Antibody Fv design against general stress protein CsbD

The target is general stress protein CsbD from Gammaproteobacteria.

Target sequence: MSIPSVDEIKGKWKQQVGAAKIAWGKLTEDELLKLEGHQQKLAGLVQERYAVTRDEAEKQVKTFFEKN

Starting Fv, with each chain numbered sequentially: VH: EVKLVESGGGLVKLGGSLKLSCAASGFTFSDHPMSWVRQTPEKRLELVAAITKSGSAAYYPDTVKGLFTISRDNAKNTLYLQMSRLKSEDTALYYCTRLEYRDGPGPFLGYWGQGTSVTVSS VL: DIVLTQSTSSLSASLGDRVTITCRASQDDSNYLSWYQQRPDGTVKLLIYYASNLESGVPSRFSGSGSGTDYSLTITNLEQEDIATYFCQQFSFSTGVTFGGGTKLEIK

The predicted pose of the binder on its target:
């Protein structure tokens, strides 16, 4: 399996936004789309919006991407 | 008084299609994400679809992905579930539910309709 | 995948009793666990969200507790109207919404 390109990551992310929006109701669809699948940016947004630790935000994001 | 009323259930053959409806009243429908939850004859509950408040994005578990389609008409205050290529394991009571959020992530199911029954027969 | 186990499928109790219904998650994910009451006529009502928060309009004799993998619903001063099947439900970032198998509460 080759390392996915930036364009492949962006394309897969569009398919995952529905699940992400349902999981993180405080995040808007526009905010999620702008992340383009960048997991660390998502963790930062979760940390900020939900006022959780960075470790907790990273755990949520890691768990989400393991199965979606 | 939040009210959710499902309809469209019935007897359908294996491989057939069916479209369920849920009429919503007593709240601003377009402000709330919605979902469908089914209860099998063995009494197990499963969320089978969820949709954002605008209808622009949806979630499906792998069990029904590609087979069920959730949609909504916010002008008519109605939620839909289109079911295709129905199997015997799709026999269930189908509930319309309103998704709730609080300060944390993760939805829960604040309001449930009475359910509409779907029986898939050979 | 997260599996929710309600180890007791049926429970009998007397009016006025204190009963505890348990729900165990297969792995420690979060406190995003909810409890629902399904009456014999099929109507379903939210009781508890986020493990321990009582939903508005639910009698205070209902309470929820737990964290990590072990959660419980407690009903004090059991009343006839509490005859129902009780389901736990967890949201997981990996598996989404999952439900326990239910615990049917009956009056002796």
């Amino acid at each position: 399996m080759s390392i996915p390109s930036v364009d492949e990551i962006k394309g897969k992310w569009k398919q995952q936004v529905g699940a992400a929006k349902i999981a993180w109701g405080k995040l808007t669809e526009d905010e999620l789309l702008k992340l383009e699948g960048h997991q660390q940016k998502l963790a930062g947004l979760v940390q900020e919006r939900y006022a959780v630790t960075r470790d907790e935000a990273e755990k949520q994001v890691k768990t989400f991407f393991e199965k979606n | 008084e939040v009210k959710l009323v499902e309809s469209g259930g019935g007897l359908v053959k294996l491989g057939g299609s069916l479209k369920l409806s849920c009429a919503a009243s007593g709240f601003t429908f377009s402000d709330h994400p919605m979902s469908w939850v089914r209860q099998t004859p063995e009494k197990r509950l499963e969320l089978v679809a969820a949709i954002t408040k605008s209808g622009s994005a949806a979630y499906y578990p792998d069990t029904v992905k590609g087979l069920f389609t959730i949609s909504r008409d916010n002008a008519k205050n109605t939620l839909y579930l289109q079911m295709s290529r129905l199997k015997s394991e799709d026999t269930a009571l189908y509930y319309c539910t309103r998704l709730e959020y609080r300060d944390g992530p993760g939805p829960f199911l604040g309001y449930w309709g009475q359910g509409t029954s779907v029986t898939v027969s050979s | 995948d997260i599996v929710l186990t309600q180890s007791t499928s049926s429970l009998s109790a007397s009016l006025g009793d204190r009963v505890t219904i348990t729900c165990r998650a297969s792995q420690d994910d979060s406190n995003y666990l909810s409890w629902y009451q399904q009456r014999p006529d099929g109507t379903v009502k939210l009781l508890i969200y986020y493990a321990s928060n009582l939903e508005s309009g639910v009698p205070s004799r209902f309470s929820g507790s737990g964290s990590g993998t072990d959660y419980s619903l407690t009903i004090t001063n059991l009343e006839q109207e509490d005859i129902a099947t009780y389901f736990c439900q967890q949201f997981s970032f990996s598996t989404g919404v999952t439900f326990g198998g239910g615990t049917k509460l009956e009056i002796k």

All the structures and binding outcomes described here come from computational prediction, not from measurement.

1. What happens if light-chain F91W and F93S are made together in CDR-L3? Phe91 rests on the target's Ala23, while Phe93 lies against its Ala23, Trp24, Gln60, Thr63 and Phe64 and makes a backbone hydrogen bond to its Asn68. Predicted affinity decreases sharply, and the starting design stays. The variant has no reliable bound structure. Serine is probably too small and polar to cover Phe93's patch, and tryptophan may crowd position 91, but this step cannot separate the two effects.

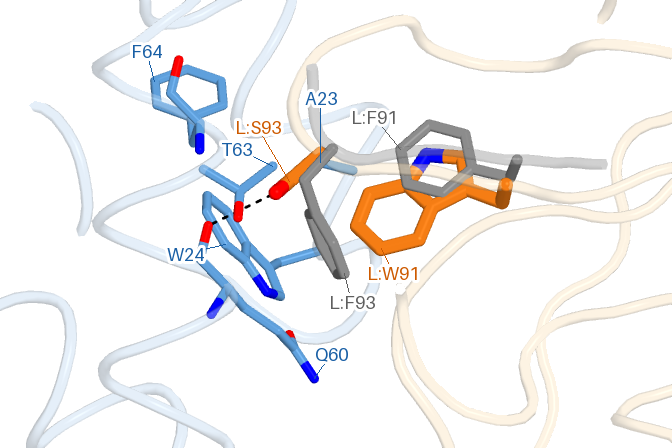
Light-chain F91W and F93S near the target's Ala23, Trp24, Gln60, Thr63 and Phe64, with old side chains in gray, new ones in orange and target residues in blue. These views use one predicted model apiece and draw its polar contacts as dashes; the description keeps to bonds found in a majority of the models.

2. Heavy-chain Gly106, in CDR-H3, forms a backbone-to-backbone hydrogen bond with the target's Ala23, so how does G106Q fare? It is expected to be a much weaker binder and is dropped. No dependable placement on the target emerges. Although glutamine has the same bonding groups in its backbone, the close approach may need glycine's lack of a side chain or its unusual range of backbone angles.

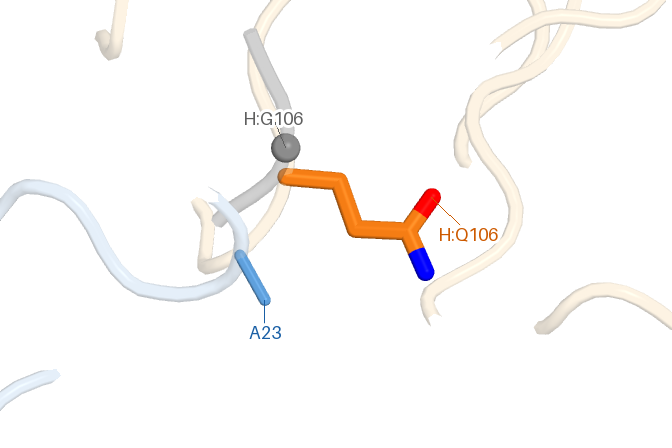
Heavy-chain G106Q beside the target's Ala23.

3. What does heavy-chain A57H do in CDR-H2, where alanine only grazes the target's Gly18 and Glu29? Predicted affinity is about the same, so alanine stays. Histidine packs against the target's Val17 and Gly18 and hydrogen-bonds to its Glu29. These additions may only repay the cost of taking polar groups out of water.

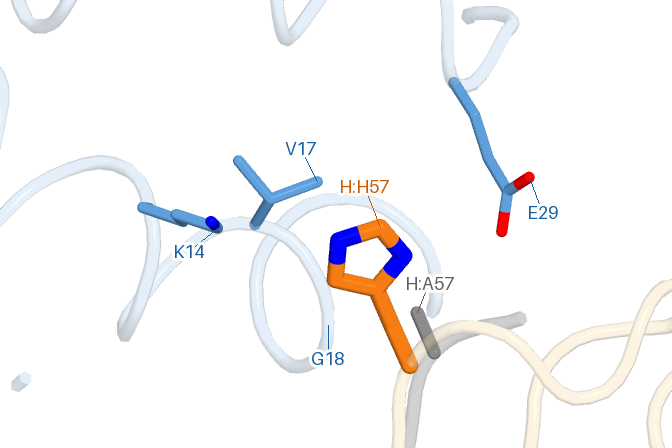
Heavy-chain A57H with the target's Val17, Gly18 and Glu29.

4. Next door, heavy-chain Ser56 hydrogen-bonds to the target's Glu29; what follows from S56H? The variant is expected to bind about as well as the starting design and is not kept. Histidine merely brushes Glu29, and the hydrogen bond is gone. That bond apparently contributes little, perhaps because water can take its place.

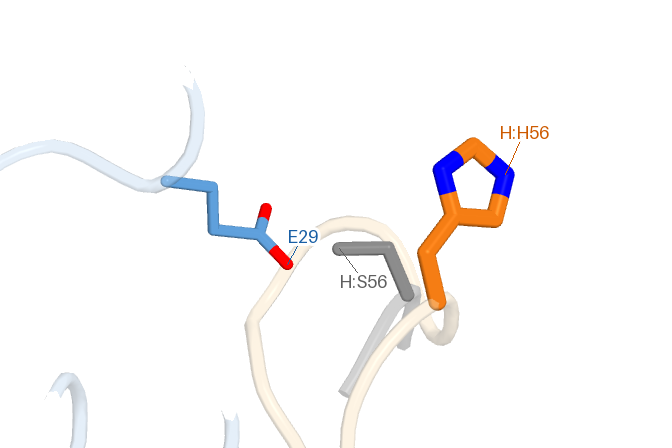
Heavy-chain S56H beside the target's Glu29.

5. How does light-chain F93I fare alone, replacing the ring that lies against the target's Ala23, Trp24, Gln60, Thr63 and Phe64? Predicted affinity decreases greatly, and phenylalanine remains. The complex can no longer be modelled with confidence. Isoleucine is hydrophobic too, but it is shorter and branches near the backbone, which suggests that this patch selects for shape as well.

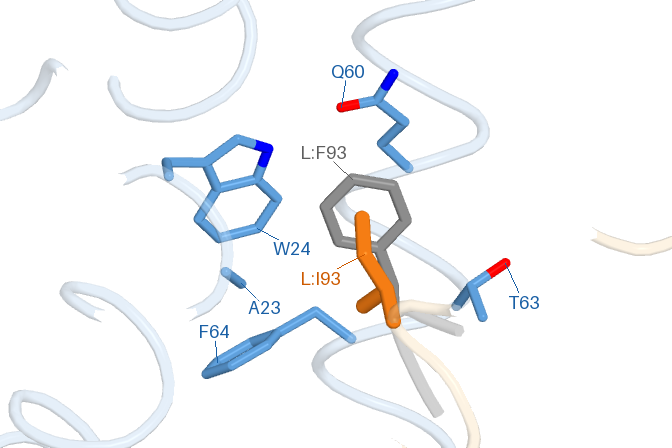
Light-chain F93I with the target's Ala23, Trp24, Gln60, Thr63 and Phe64.

6. And what of light-chain F93M, which offers a long, flexible side chain to the same patch around the target's Trp24 and Phe64? This variant is expected to be a far weaker binder and is set aside. Again the binding arrangement is uncertain. Methionine has reach but no rigid, flat face, so the likely requirement is an aromatic ring to pack among the target's own rings.

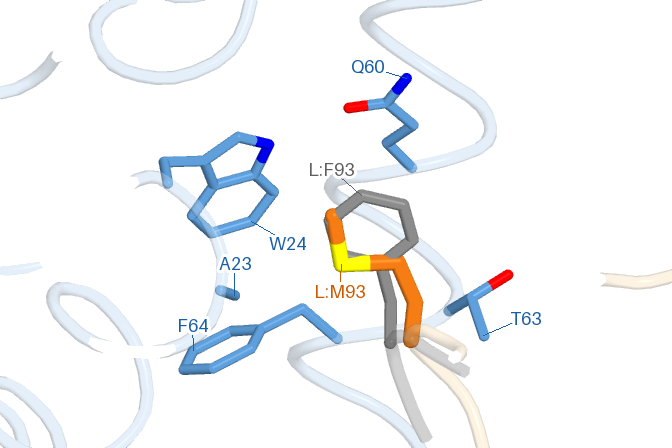
Light-chain F93M with the target's Ala23, Trp24, Gln60, Thr63 and Phe64.

7. In CDR-H3, heavy-chain Pro105 sits against the target's Tyr50; what is the effect of P105Q? There is a large decrease in predicted affinity, and the edit is discarded. The variant finds no convincing position on the target. Proline offers a compact nonpolar surface and restricts the backbone, possibly holding neighbouring Gly106 in place, and glutamine provides neither feature.

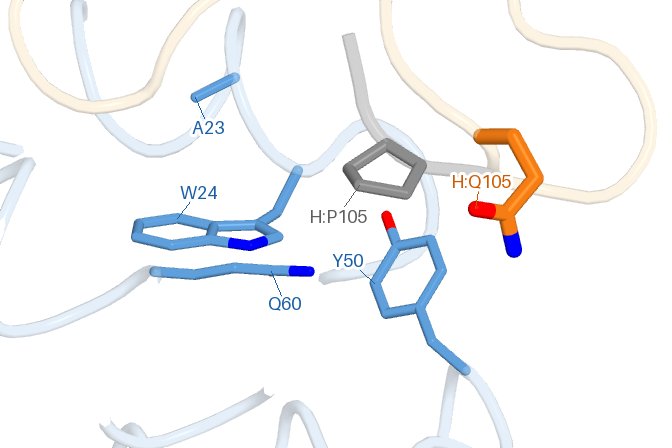
Heavy-chain G106's neighbour edit, P105Q, laid onto the earlier design's pose, with the target's Ala23, Trp24, Tyr50 and Gln60.

8. One residue earlier, heavy-chain Gly104 has only a glancing contact with the target's Tyr50, so what comes of G104R? Predicted affinity increases, and this becomes the best design so far. Arginine also hardly touches Tyr50, and heavy-chain Asp103 loses a backbone hydrogen bond to the target's Lys26. The contacts do not explain the gain, though replacing glycine might make the loop less floppy.

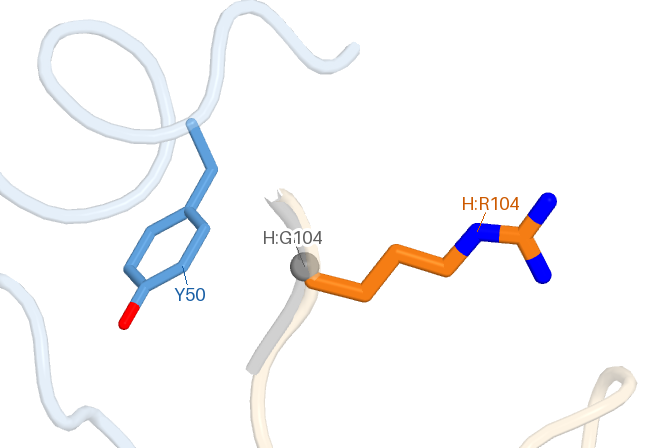
Heavy-chain G104R near the target's Tyr50.

9. Building on G104R, what happens with heavy-chain S54G and R104F together? Ser54, in CDR-H2, skims the target's Glu29, and Arg104 skims its Tyr50. The pair is expected to give a weaker binder, so Ser54 and Arg104 stay. Gly54 makes no lasting contact, and Phe104 gains no real packing on Tyr50. A looser CDR-H2 or an exposed hydrophobic ring could be responsible, but neither edit is tested alone.

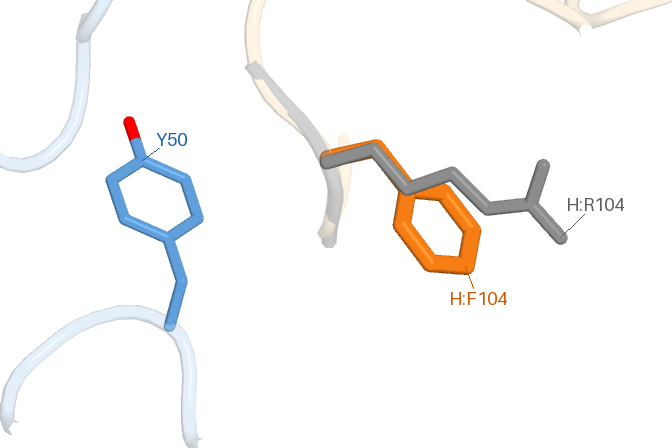
Heavy-chain R104F near the target's Tyr50.

10. What does heavy-chain A57Y bring, given alanine's faint contact with the target's Gly18 and Glu29? Predicted affinity is essentially unchanged from the best design so far, which is retained. Tyrosine lies against the target's Val17, Glu29 and Leu33. Heavy-chain Thr52 and Ser54 gain hydrogen bonds to Glu29, while heavy-chain Ser56 loses its own. As with histidine, position 57 seems to accommodate a ring without profiting from the extra contact.

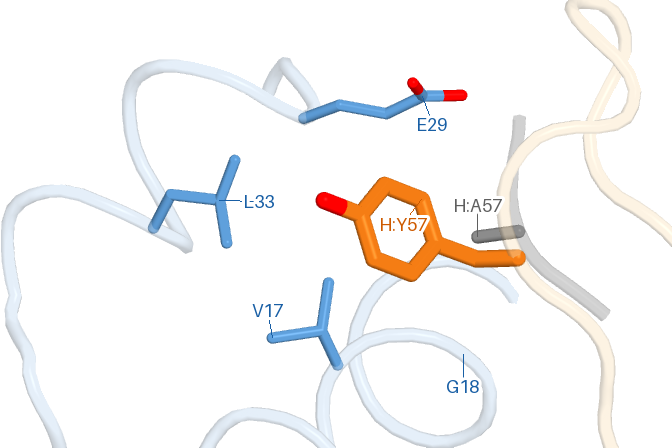
Heavy-chain A57Y with the target's Val17, Gly18, Glu29 and Leu33.

11. Heavy-chain Tyr101, in CDR-H3, packs against the target's Ile22 and Gly25 and hydrogen-bonds to the Ile22 backbone; how does Y101E compare? Predicted affinity decreases, and tyrosine is kept. Glutamate retains only the contact with Gly25 and forms no salt bridge with the target's nearby Lys21. The probable cost is the loss of both interactions with Ile22, whose nonpolar side chain is a poor neighbour for a carboxylate.

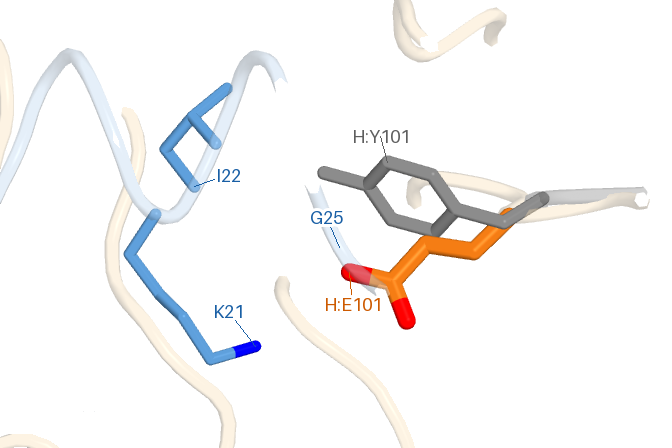
Heavy-chain Y101E with the target's Lys21, Ile22 and Gly25.

12. In the best design so far, heavy-chain Pro105 touches the target's Trp24 as well as its Tyr50, so what does P105F do? The result is expected to be a much weaker binder, and proline stays. No trustworthy bound structure is obtained. Since polar glutamine and nonpolar phenylalanine both fare badly, proline's small size or its backbone constraint probably matters more than hydrophobicity alone.

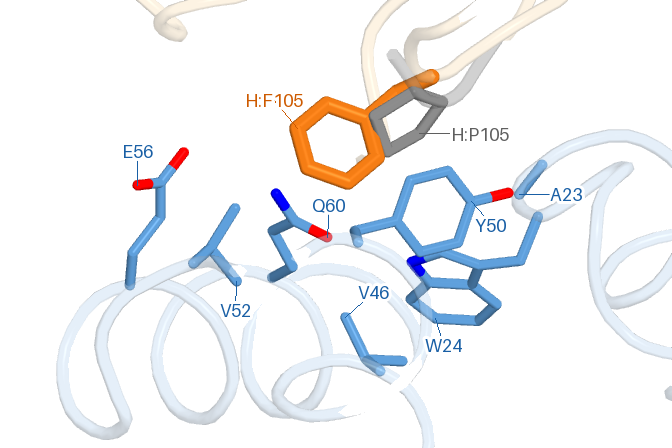
Heavy-chain P105F with target residues including Trp24, Val46, Tyr50 and Val52.

13. What happens when heavy-chain S56R is combined with light-chain G96L? Ser56 hydrogen-bonds to the target's Glu29, while Gly96, in CDR-L3, has no consistent contact. This design is expected to be a stronger binder, and both edits join G104R in the best design so far. Arg56 forms salt bridges with the target's Glu29 and Asp30, and Leu96 packs against its Ala19 and Ile22. Heavy-chain Thr52 and Ser54 gain hydrogen bonds to Glu29, and Thr52 also packs against it. A long, positive side chain suits the acidic pair in a way that serine and the mostly neutral histidine cannot, and leucine plausibly fills a nonpolar gap. Either edit or both could account for the gain.

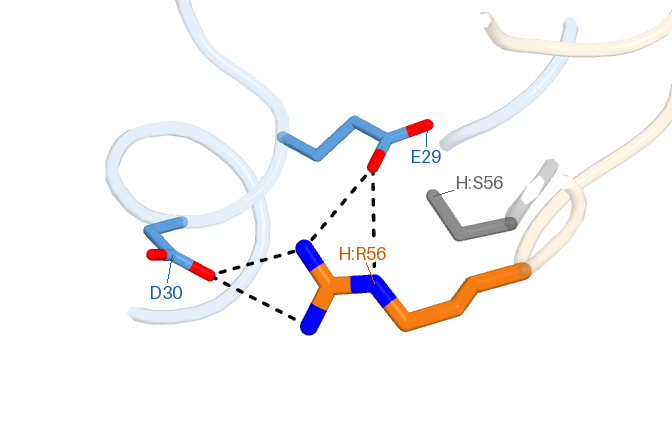
Heavy-chain S56R with the target's Glu29 and Asp30.

14. How does this design respond to heavy-chain P105G with light-chain F93I? Pro105 rests on the target's Trp24 and Tyr50, and Phe93 covers its Ala23, Trp24, Gln60, Thr63 and Phe64. Predicted affinity decreases steeply, and neither edit is carried forward. Ile93 touches the same patch, and Gly105 makes a backbone hydrogen bond with the target's Gly25. Heavy-chain Tyr59 gains packing on the target's Ile22, and light-chain Leu96 on its Ala23. However, the proline's packing is gone, along with backbone hydrogen bonds from heavy-chain Gly106 to the target's Ala23 and from light-chain positions 93 and 94 to its Asn68. Both loops probably sit less well, since touching the same residues need not mean fitting them. F93I was already damaging alone, so the share due to P105G is unknown.

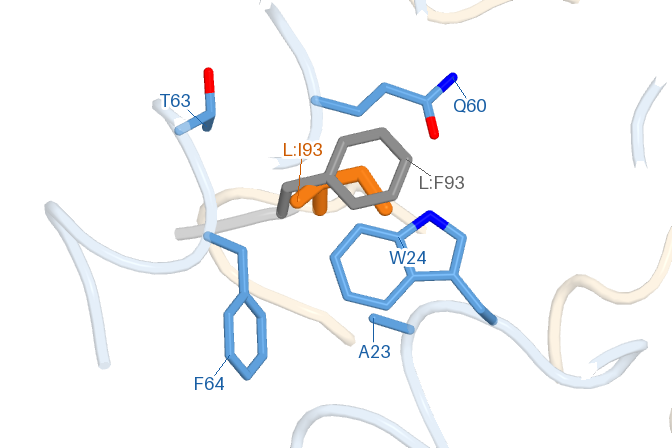
Light-chain F93I with the target's Ala23, Trp24, Gln60, Thr63 and Phe64.

15. In CDR-H1, heavy-chain Pro33 makes only slight contact with the target's Ile22; what does P33D change? Predicted affinity increases, and the edit is kept. Asp33 forms a salt bridge with the target's Lys21, and heavy-chain Tyr59 gains packing on its Ile22. Heavy-chain Tyr101 loses its hydrogen bond to the Ile22 backbone, and heavy-chain Asp103 loses a backbone hydrogen bond to the target's Lys26, which had reappeared since step 8. The new charge pair likely outweighs these losses. Unlike the glutamate of step 11, this carboxylate reaches the lysine and replaces a residue that offered little contact.

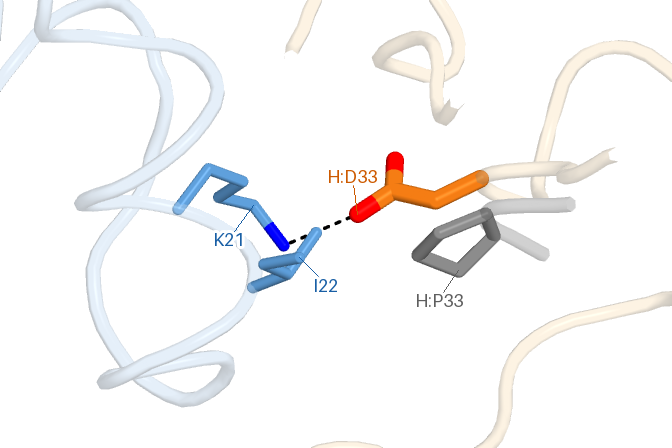
Heavy-chain P33D with the target's Lys21 and Ile22.

The best design overall carries heavy-chain P33D, S56R and G104R with light-chain G96L. It is expected to be a much stronger binder than the starting design, and its interface is modelled with confidence.

Final Fv: VH: EVKLVESGGGLVKLGGSLKLSCAASGFTFSDHDMSWVRQTPEKRLELVAAITKSGRAAYYPDTVKGLFTISRDNAKNTLYLQMSRLKSEDTALYYCTRLEYRDRPGPFLGYWGQGTSVTVSS VL: DIVLTQSTSSLSASLGDRVTITCRASQDDSNYLSWYQQRPDGTVKLLIYYASNLESGVPSRFSGSGSGTDYSLTITNLEQEDIATYFCQQFSFSTLVTFGGGTKLEIK

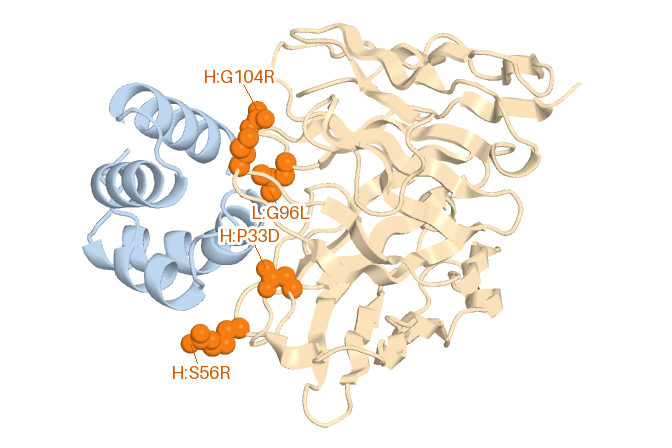
The final complex, with the target in pale blue, the binder in pale orange and the side chains that differ from the start as orange spheres.

What does this target want from a binder? The predictions favor a closely fitted, largely nonpolar centre over the target's Ile22, Ala23 and Trp24. Light-chain position 93 calls for phenylalanine, whose ring also reaches the target's Phe64. Heavy-chain Pro105 and Gly106 supply a compact turn that packs on the target's Trp24 and Tyr50 and bonds to its Ala23 backbone, while heavy-chain Tyr101 covers its Ile22.

Around that centre, the predictions favor complementary charges, notably heavy-chain Asp33 facing the target's Lys21. Heavy-chain Arg56 against the target's Glu29 and Asp30 and light-chain Leu96 against its Ala19 and Ile22 are favored as a pair. Heavy-chain Arg104 also helps, for reasons its contacts leave open.

The predictions argue against non-aromatic replacements for light-chain Phe93, larger side chains at heavy-chain positions 105 and 106, and an acid in place of heavy-chain Tyr101. Rings at heavy-chain position 57, or histidine at 56, are tolerated but bring no predicted gain.